# Reading an antibody interface on a PaaI family thioesterase

The antibody Fv studied here covers a surface of a bacterial PaaI family thioesterase made of helices, strands and loops, where nonpolar and charged side chains lie close together.

Target sequence: MPFTKRLGVQVLEHGRDVVTSRLAWDESLCTVGGVMHGGVLMSLADATAAVCAFLNLPDGAKGTTTIESKTNFLRAVRQGYATATSRPLHAGRTVIVVETEVRDDAGKLAAKVTQTQAVLS

Starting Fv: VH: QVQLQESGAGLVKPSETLSLTCGVAGGSINDSLISWIRQPPGKGLEWIGEILHTTRKKYNPSLKSRVTISVDTSKSQFSLKLSSVTAADTAVYYCARNVLLSLSAFHMAYWGQGTLVTVSS VL: DIQMTQSPSILSASVGDRVTITCRASQSIGYLLAWYQQKPGKAPTLVIYDADSLLSGVPSRFSGTESGTEFTLTISSLQPDDFATYYCQQNYDSSLTFGQGTKLEIK

Predicted complex (target, then binder):
Amino acid sequence: MPFTKRLGVQVLEHGRDVVTSRLAWDESLCTVGGVMHGGVLMSLADATAAVCAFLNLPDGAKGTTTIESKTNFLRAVRQGYATATSRPLHAGRTVIVVETEVRDDAGKLAAKVTQTQAVLS
Amino acid sequence: QVQLQESGAGLVKPSETLSLTCGVAGGSINDSLISWIRQPPGKGLEWIGEILHTTRKKYNPSLKSRVTISVDTSKSQFSLKLSSVTAADTAVYYCARNVLLSLSAFHMAYWGQGTLVTVSS
Amino acid sequence: DIQMTQSPSILSASVGDRVTITCRASQSIGYLLAWYQQKPGKAPTLVIYDADSLLSGVPSRFSGTESGTEFTLTISSLQPDDFATYYCQQNYDSSLTFGQGTKLEIK
């Protein structure tokens, strides 16, 4: 995915139970006030959750497509890294739901994302 | 550190089945994406196929009718079977473990040392 | 299948030279291209992934570029350890394919 490459997303961990990735605060990724843009956090969470959903696909499935994503923004990220941790909340034959927590370097929750993926046969 | 080791018979008669195993040490195989690759002497590399988890498989279309890739989780071993072999199947056979280095794709980052299989009457 | 065509097939060079190896895909593959180095009797080793990203531990003299369906591997100042065969590999398609290889040998 070209967009995650442009953002500099790093994968820290991957498995069926958890996918962890992060990206660095950078001036080019911020609002005017030096806060990492909410859309950047949404993009990090979306890509991390998509990998999590892919790793939980049932046999024979061709892929997933996102049908819904909801983000609650709870704290600003002003420096260091934003780290996304995605876990499957539900992994069925037709629907996979992934929950992603985005945290700063102090471990404080910056965003919480719930994402629904349709399984494509 | 993850280590991979191919093993099996080095000599196989034409029309018979080539059978190899790949043992995995230093890591969990439950979340592994394992690829099989071959290289005829003095020639280039050919991807044979891969297995993700225990059941999600992809095969090179040119070999699909003759190839089976499987896993035995109790022995931490992956297996390759290639049926109806001819002299054209003589090659060094490798197994490789894929790693998600970016959210874009898996990459074959860890390779076994390879094993030569000769098909001769 | 997506055909990957490398050039040149053989490249003779001296230590210190800047060398470039080219790989062309038969169709668009985005940036989903890897480069491998293989020394005689050894398994291939991953050098570059996603067209231009260096694997950790690979010397900074290695670099990759992409332009349309053409990809390059460049070694800015050739060292003795760099004489090997290089393969490109696409992982855009469900069936992975390699280029035919470029042998980099001492002049």

All structures and outcomes are computed rather than measured, with each effect judged by comparing predicted interfaces. H: and L: mark the antibody's heavy and light chains, target residues have no prefix, and numbering is sequential along each chain. Each mutant is made from and compared with the reference, the best design so far.

## H:S102F and H:S104V

What happens when two CDR-H3 serines become phenylalanine and valine?

Result: The mutant is expected to be a much weaker binder. In the reference, H:Ser102 grazes Val11 and H:Ser104 hydrogen-bonds to the Met1 backbone. The mutant cannot be placed reliably on the target. Crowding is plausible, but neither edit can be singled out.

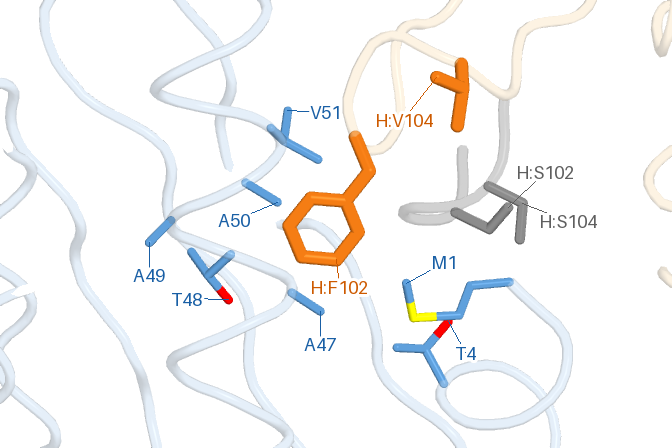
H:S102F and H:S104V are overlaid on the reference pose near Met1, Thr4 and Ala47 to Val51, with old side chains gray, new ones orange and target residues blue. Only one of the repeated predictions is pictured each time, with dashes for its possible hydrogen bonds; only those that persist from model to model count as bonds in the text.

## H:T55G

How does removing a threonine side chain from CDR-H2 affect the design?

Result: A stronger binder is expected, and it becomes the reference. H:Thr55 packs against Asp59 and hydrogen-bonds to it, whereas glycine hardly reaches it. However, H:Thr54 now packs against Leu57 and bonds to its backbone, and H:Leu33 meets Phe54. Glycine's flexibility may let the loop settle better, although H:Leu100 loses its backbone bond to His14 and H:Leu103 leaves Val51.

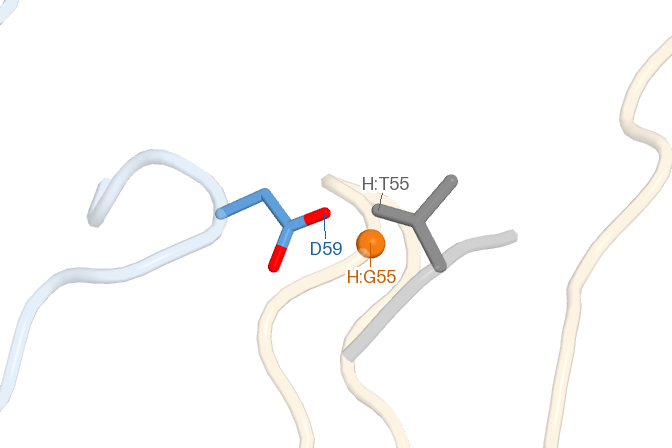
H:T55G is shown beside Asp59.

## L:Y31D

What follows when aspartate replaces a CDR-L1 tyrosine?

Result: This mutant is expected to be a stronger binder and is carried forward. Tyrosine bonds to the Met1 backbone and lies against Met1, Pro2 and Lys5. Aspartate keeps the Pro2 contact and forms a salt bridge with Lys5, suggesting that charge pairing is worth more here than the ring's contacts.

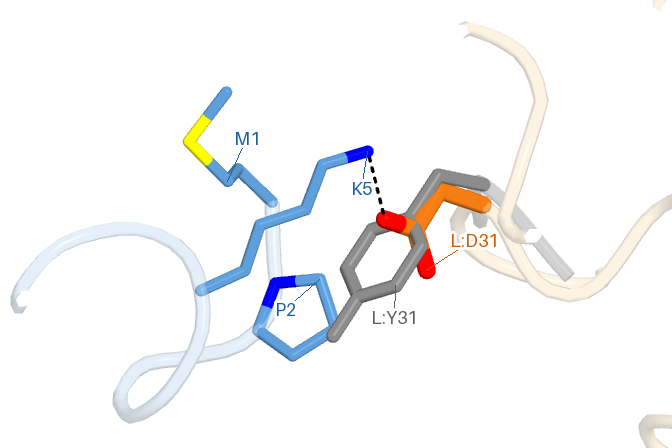
L:Y31D is shown with Met1, Pro2 and Lys5.

## H:R56S and H:L100F

What if a CDR-H2 arginine shrinks to serine while a CDR-H3 leucine grows to phenylalanine?

Result: The pair is expected to give a much weaker binder. H:Arg56 rests on Leu57 and bonds to the backbones of Ala61 and Lys62; serine keeps only the Ala61 bond. H:Phe100 trades leucine's Val11 contact for Phe54 and adds a backbone bond to His14, while H:Leu103 loses Thr4. Losing arginine's reach may matter, but the two effects cannot be separated.

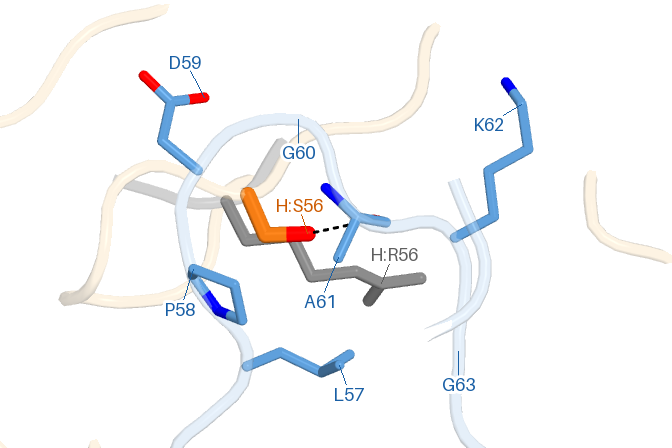
H:R56S is shown with the target stretch from Leu57 to Gly63.

## H:L33D

How does aspartate fare in place of a CDR-H1 leucine?

Result: The expectation is a much weaker binder. H:Leu33 lies against Phe54, and the mutant has no dependable bound model. A carboxylate is costly to strip of water and probably makes a poor partner for that aromatic ring.

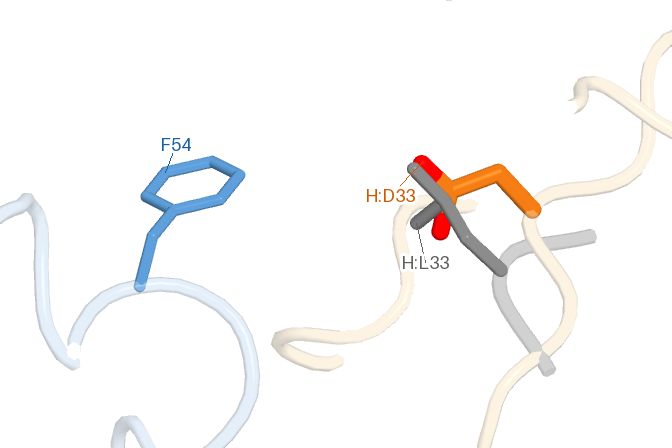
H:L33D is shown beside Phe54.

## H:I34W and H:S104E

What comes of pairing tryptophan in CDR-H1 with glutamate in CDR-H3?

Result: The mutant is expected to be a stronger binder, so both edits enter the reference. Neither H:Ile34 nor H:Trp34 holds a steady target contact. H:Glu104 packs against Pro2, where serine only brushes Pro2 and Thr4. The backbones of H:Asp31 and H:Leu100 gain bonds to His14, while H:Val99 loses contact with it. The loops may have shifted, through either edit or both.

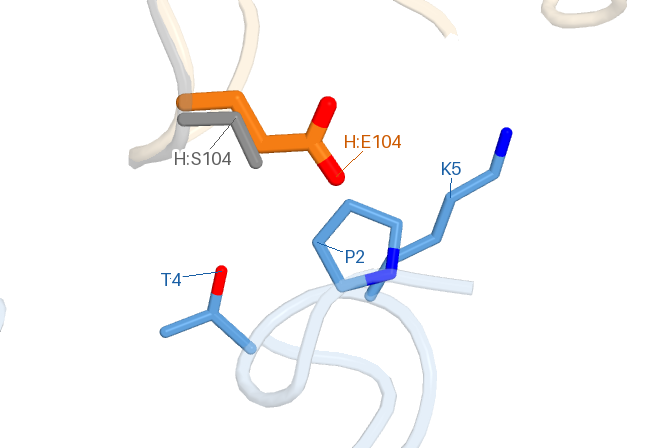
H:S104E is shown with Pro2, Thr4 and Lys5.

## L:G30D

What does exchanging a CDR-L1 glycine for aspartate do?

Result: Predicted binding is about the same, and the reference stays. Neither residue consistently touches the target, so the added charge appears to have no partner.

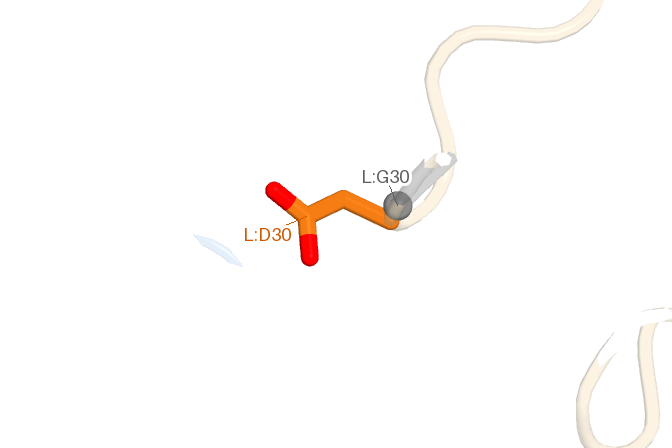
L:G30D is shown with no target residue close enough to draw.

## H:S32R

How does the design respond to arginine in place of a CDR-H1 serine?

Result: It is expected to be a much weaker binder. Serine only skims His14 and Leu55, while arginine packs against His14 and bonds to its backbone. H:Asp31 gains contact with Arg16 but loses its His14 bond, and H:Asn30 loses both its packing and its backbone bond with Arg16. The long side chain seems to gain contacts at its neighbours' expense.

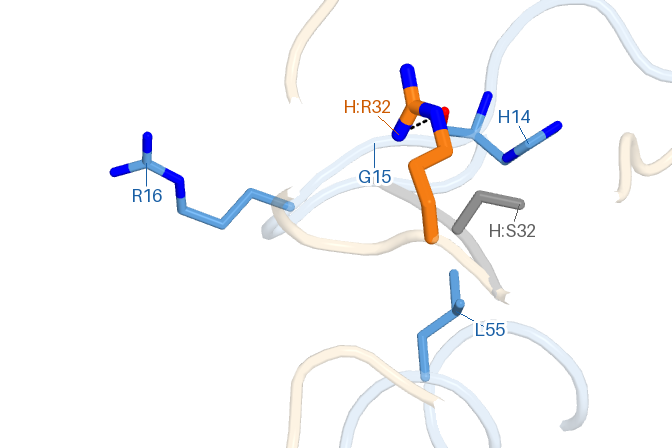
H:S32R is shown with His14, Gly15, Arg16 and Leu55.

## H:S102T

What difference does one extra methyl group make in CDR-H3?

Result: A weaker binder is expected. Serine and threonine both just graze Val11, and H:Thr54 gains a contact with Asn56. These contacts do not explain the decline.

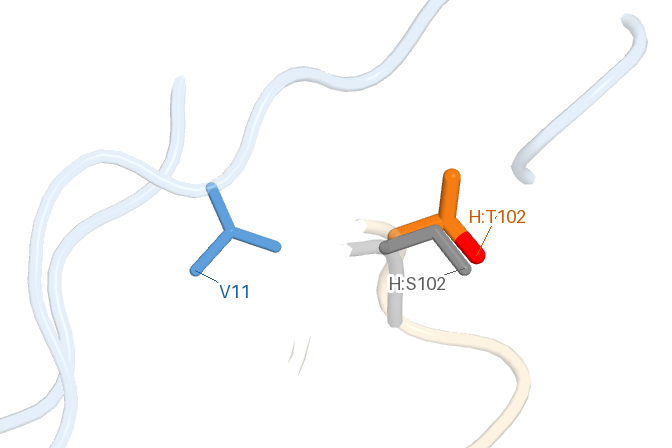
H:S102T is shown beside Val11.

## H:L52Y

What happens when a CDR-H2 leucine becomes tyrosine?

Result: This edit is expected to make a much weaker binder. H:Leu52 sits against Leu55, and no reliable complex emerges with tyrosine. The larger ring with its polar tip may not fit this nonpolar contact.

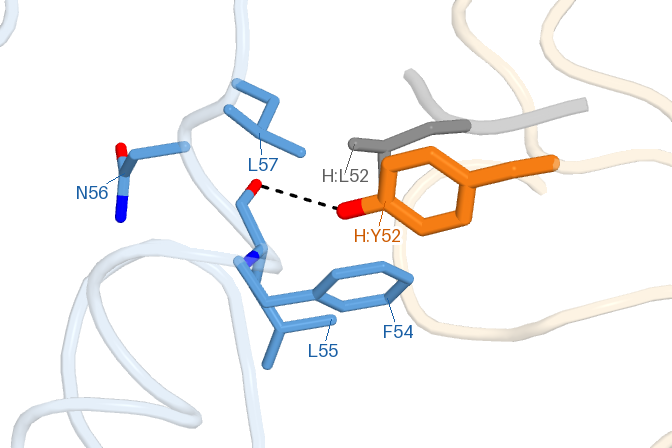
H:L52Y is shown with Phe54, Leu55, Asn56 and Leu57.

## H:F106V

How does valine compare with phenylalanine at this CDR-H3 position?

Result: With valine, the Fv is expected to be a much weaker binder. H:Phe106 spans Phe54 and Leu55, whereas the mutant's placement is uncertain. Valine is short and branches near the backbone, so it probably cannot reach this patch.

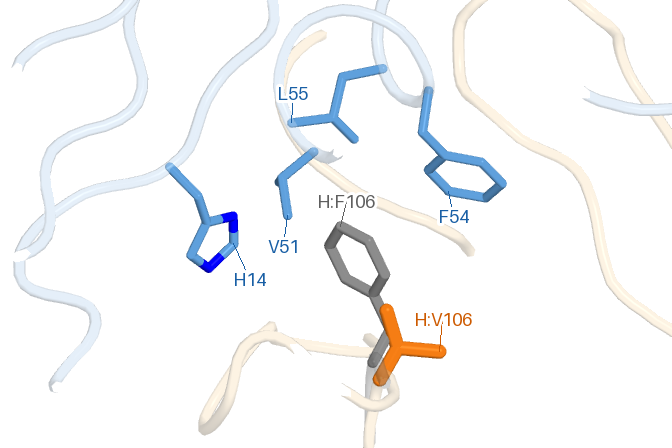
H:F106V is shown with His14, Val51, Phe54 and Leu55.

## H:R97H and H:L101E

What if CDR-H3 swaps an arginine for histidine and a leucine for glutamate?

Result: Together they are expected to yield a much weaker binder. Histidine loses arginine's faint touch on His14, and glutamate grazes Val11 as leucine does. CDR-H2 gains packing on Phe54, Leu55 and Asn56, but H:Asn30 releases Arg16 and H:Asp31 loses its His14 bond. One or both original residues may support the loops' arrangement.

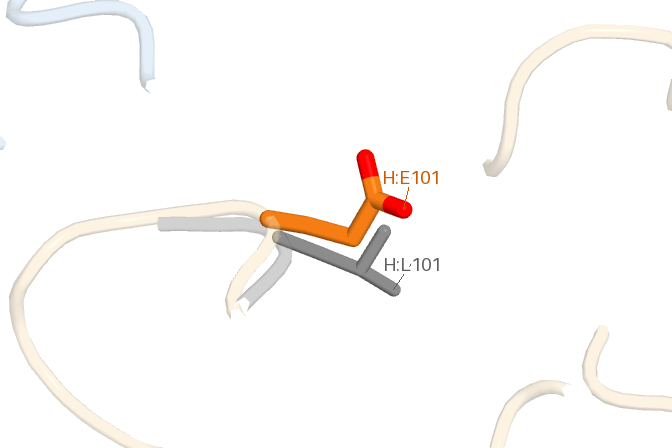
H:L101E is shown with no target residue within drawing distance.

## H:G55Y and H:R56Y

What do two adjacent tyrosines do in CDR-H2?

Result: The mutant is expected to be a much weaker binder. H:Tyr55 packs against Pro58 and Asp59, far more contact than glycine makes. H:Tyr56 meets Phe54, as does H:Leu52, but arginine's hold on Leu57, Ala61 and Lys62 is gone. H:Thr54 also loses its Leu57 bond, and H:Asn30 leaves Arg16. The added packing apparently fails to repay the lost hydrogen bonds.

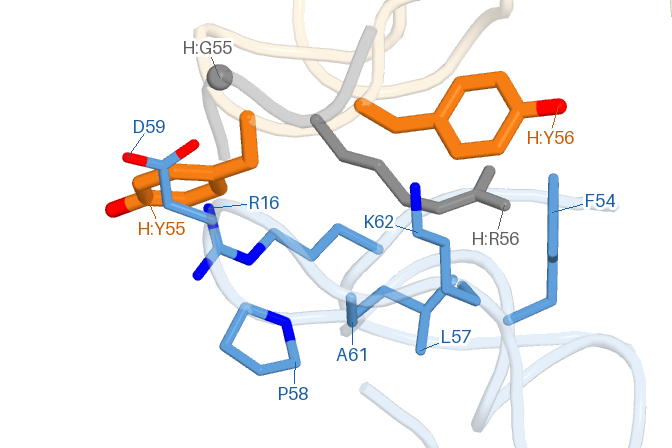
H:G55Y and H:R56Y are shown with target residues including Phe54, Leu57, Pro58 and Asp59.

## H:F106L

How does leucine fare in place of the CDR-H3 phenylalanine?

Result: An about equally strong binder is expected, so the reference is kept. Leucine retains Phe54 but not Leu55, and H:Leu33 loses Phe54. Meanwhile H:Thr54 picks up Asn56 and H:Arg56 picks up Asp59. Set beside valine, this suggests that nonpolar reach matters more than aromaticity.

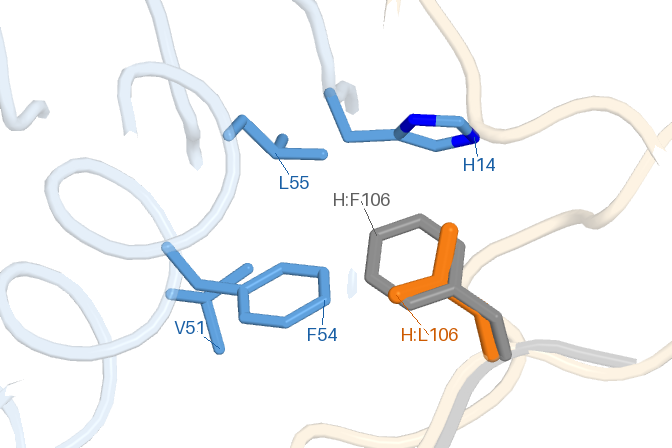
H:F106L is shown with His14, Val51, Phe54 and Leu55.

## H:R56Q

What follows when glutamine replaces the CDR-H2 arginine?

Result: The expectation is a much weaker binder, with no trustworthy bound model. Shorter, neutral glutamine probably cannot both lie along Leu57 and bond to the Ala61 and Lys62 backbones as arginine does. This single edit supports the idea that losing arginine also hurts the serine and tyrosine double mutants.

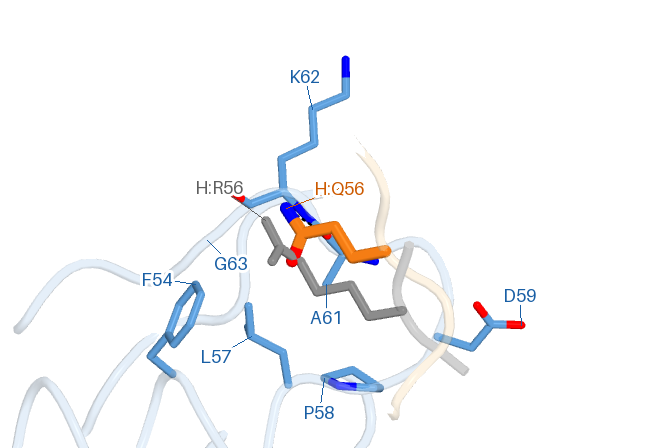
H:R56Q is shown with target residues including Leu57, Ala61 and Lys62.

## The resulting design and the target's preferences

The best design carries H:I34W, H:T55G, H:S104E and L:Y31D. It is expected to be a much stronger binder than the starting Fv, and its interface is predicted with confidence.

Final Fv: VH: QVQLQESGAGLVKPSETLSLTCGVAGGSINDSLWSWIRQPPGKGLEWIGEILHTGRKKYNPSLKSRVTISVDTSKSQFSLKLSSVTAADTAVYYCARNVLLSLEAFHMAYWGQGTLVTVSS VL: DIQMTQSPSILSASVGDRVTITCRASQSIGDLLAWYQQKPGKAPTLVIYDADSLLSGVPSRFSGTESGTEFTLTISSLQPDDFATYYCQQNYDSSLTFGQGTKLEIK

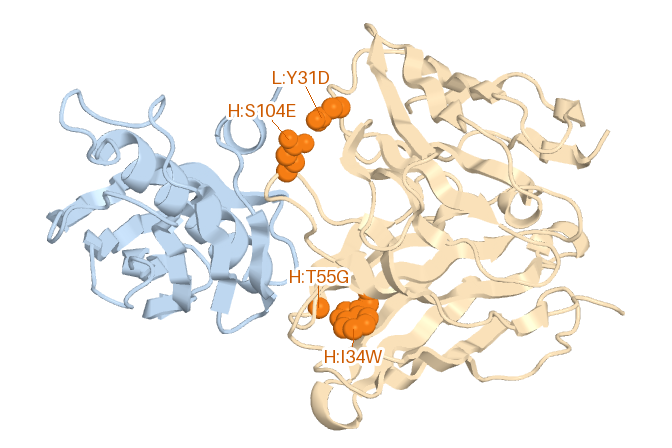
The final complex shows the target in pale blue, the binder in pale orange and side chains that differ from the start as orange spheres.

The predictions favor a nonpolar core, with H:Leu33, H:Leu52 and H:Phe106 covering Phe54 and Leu55, and H:Leu100 and H:Leu103 covering the surface around Val11. Leucine serves about as well as phenylalanine at H:106.

Around that core, they favor hydrogen bonds to the target backbone: H:Arg56 to Ala61 and Lys62, H:Thr54 to Leu57 with glycine beside it at H:55, and H:Asn30 to Arg16. Lys5 suits acidic partners, supplied by L:Asp31 and L:Asp52. H:Trp34 and H:Glu104 are favored as a pair, their separate contributions unknown.

The predictions argue against aspartate at H:33, tyrosine at H:52, valine at H:106, and replacing H:Arg56. They also favor keeping small serines at H:32 and H:102, and disfavor the H:R97H and H:L101E combination, even though these positions scarcely touch the target in the final design.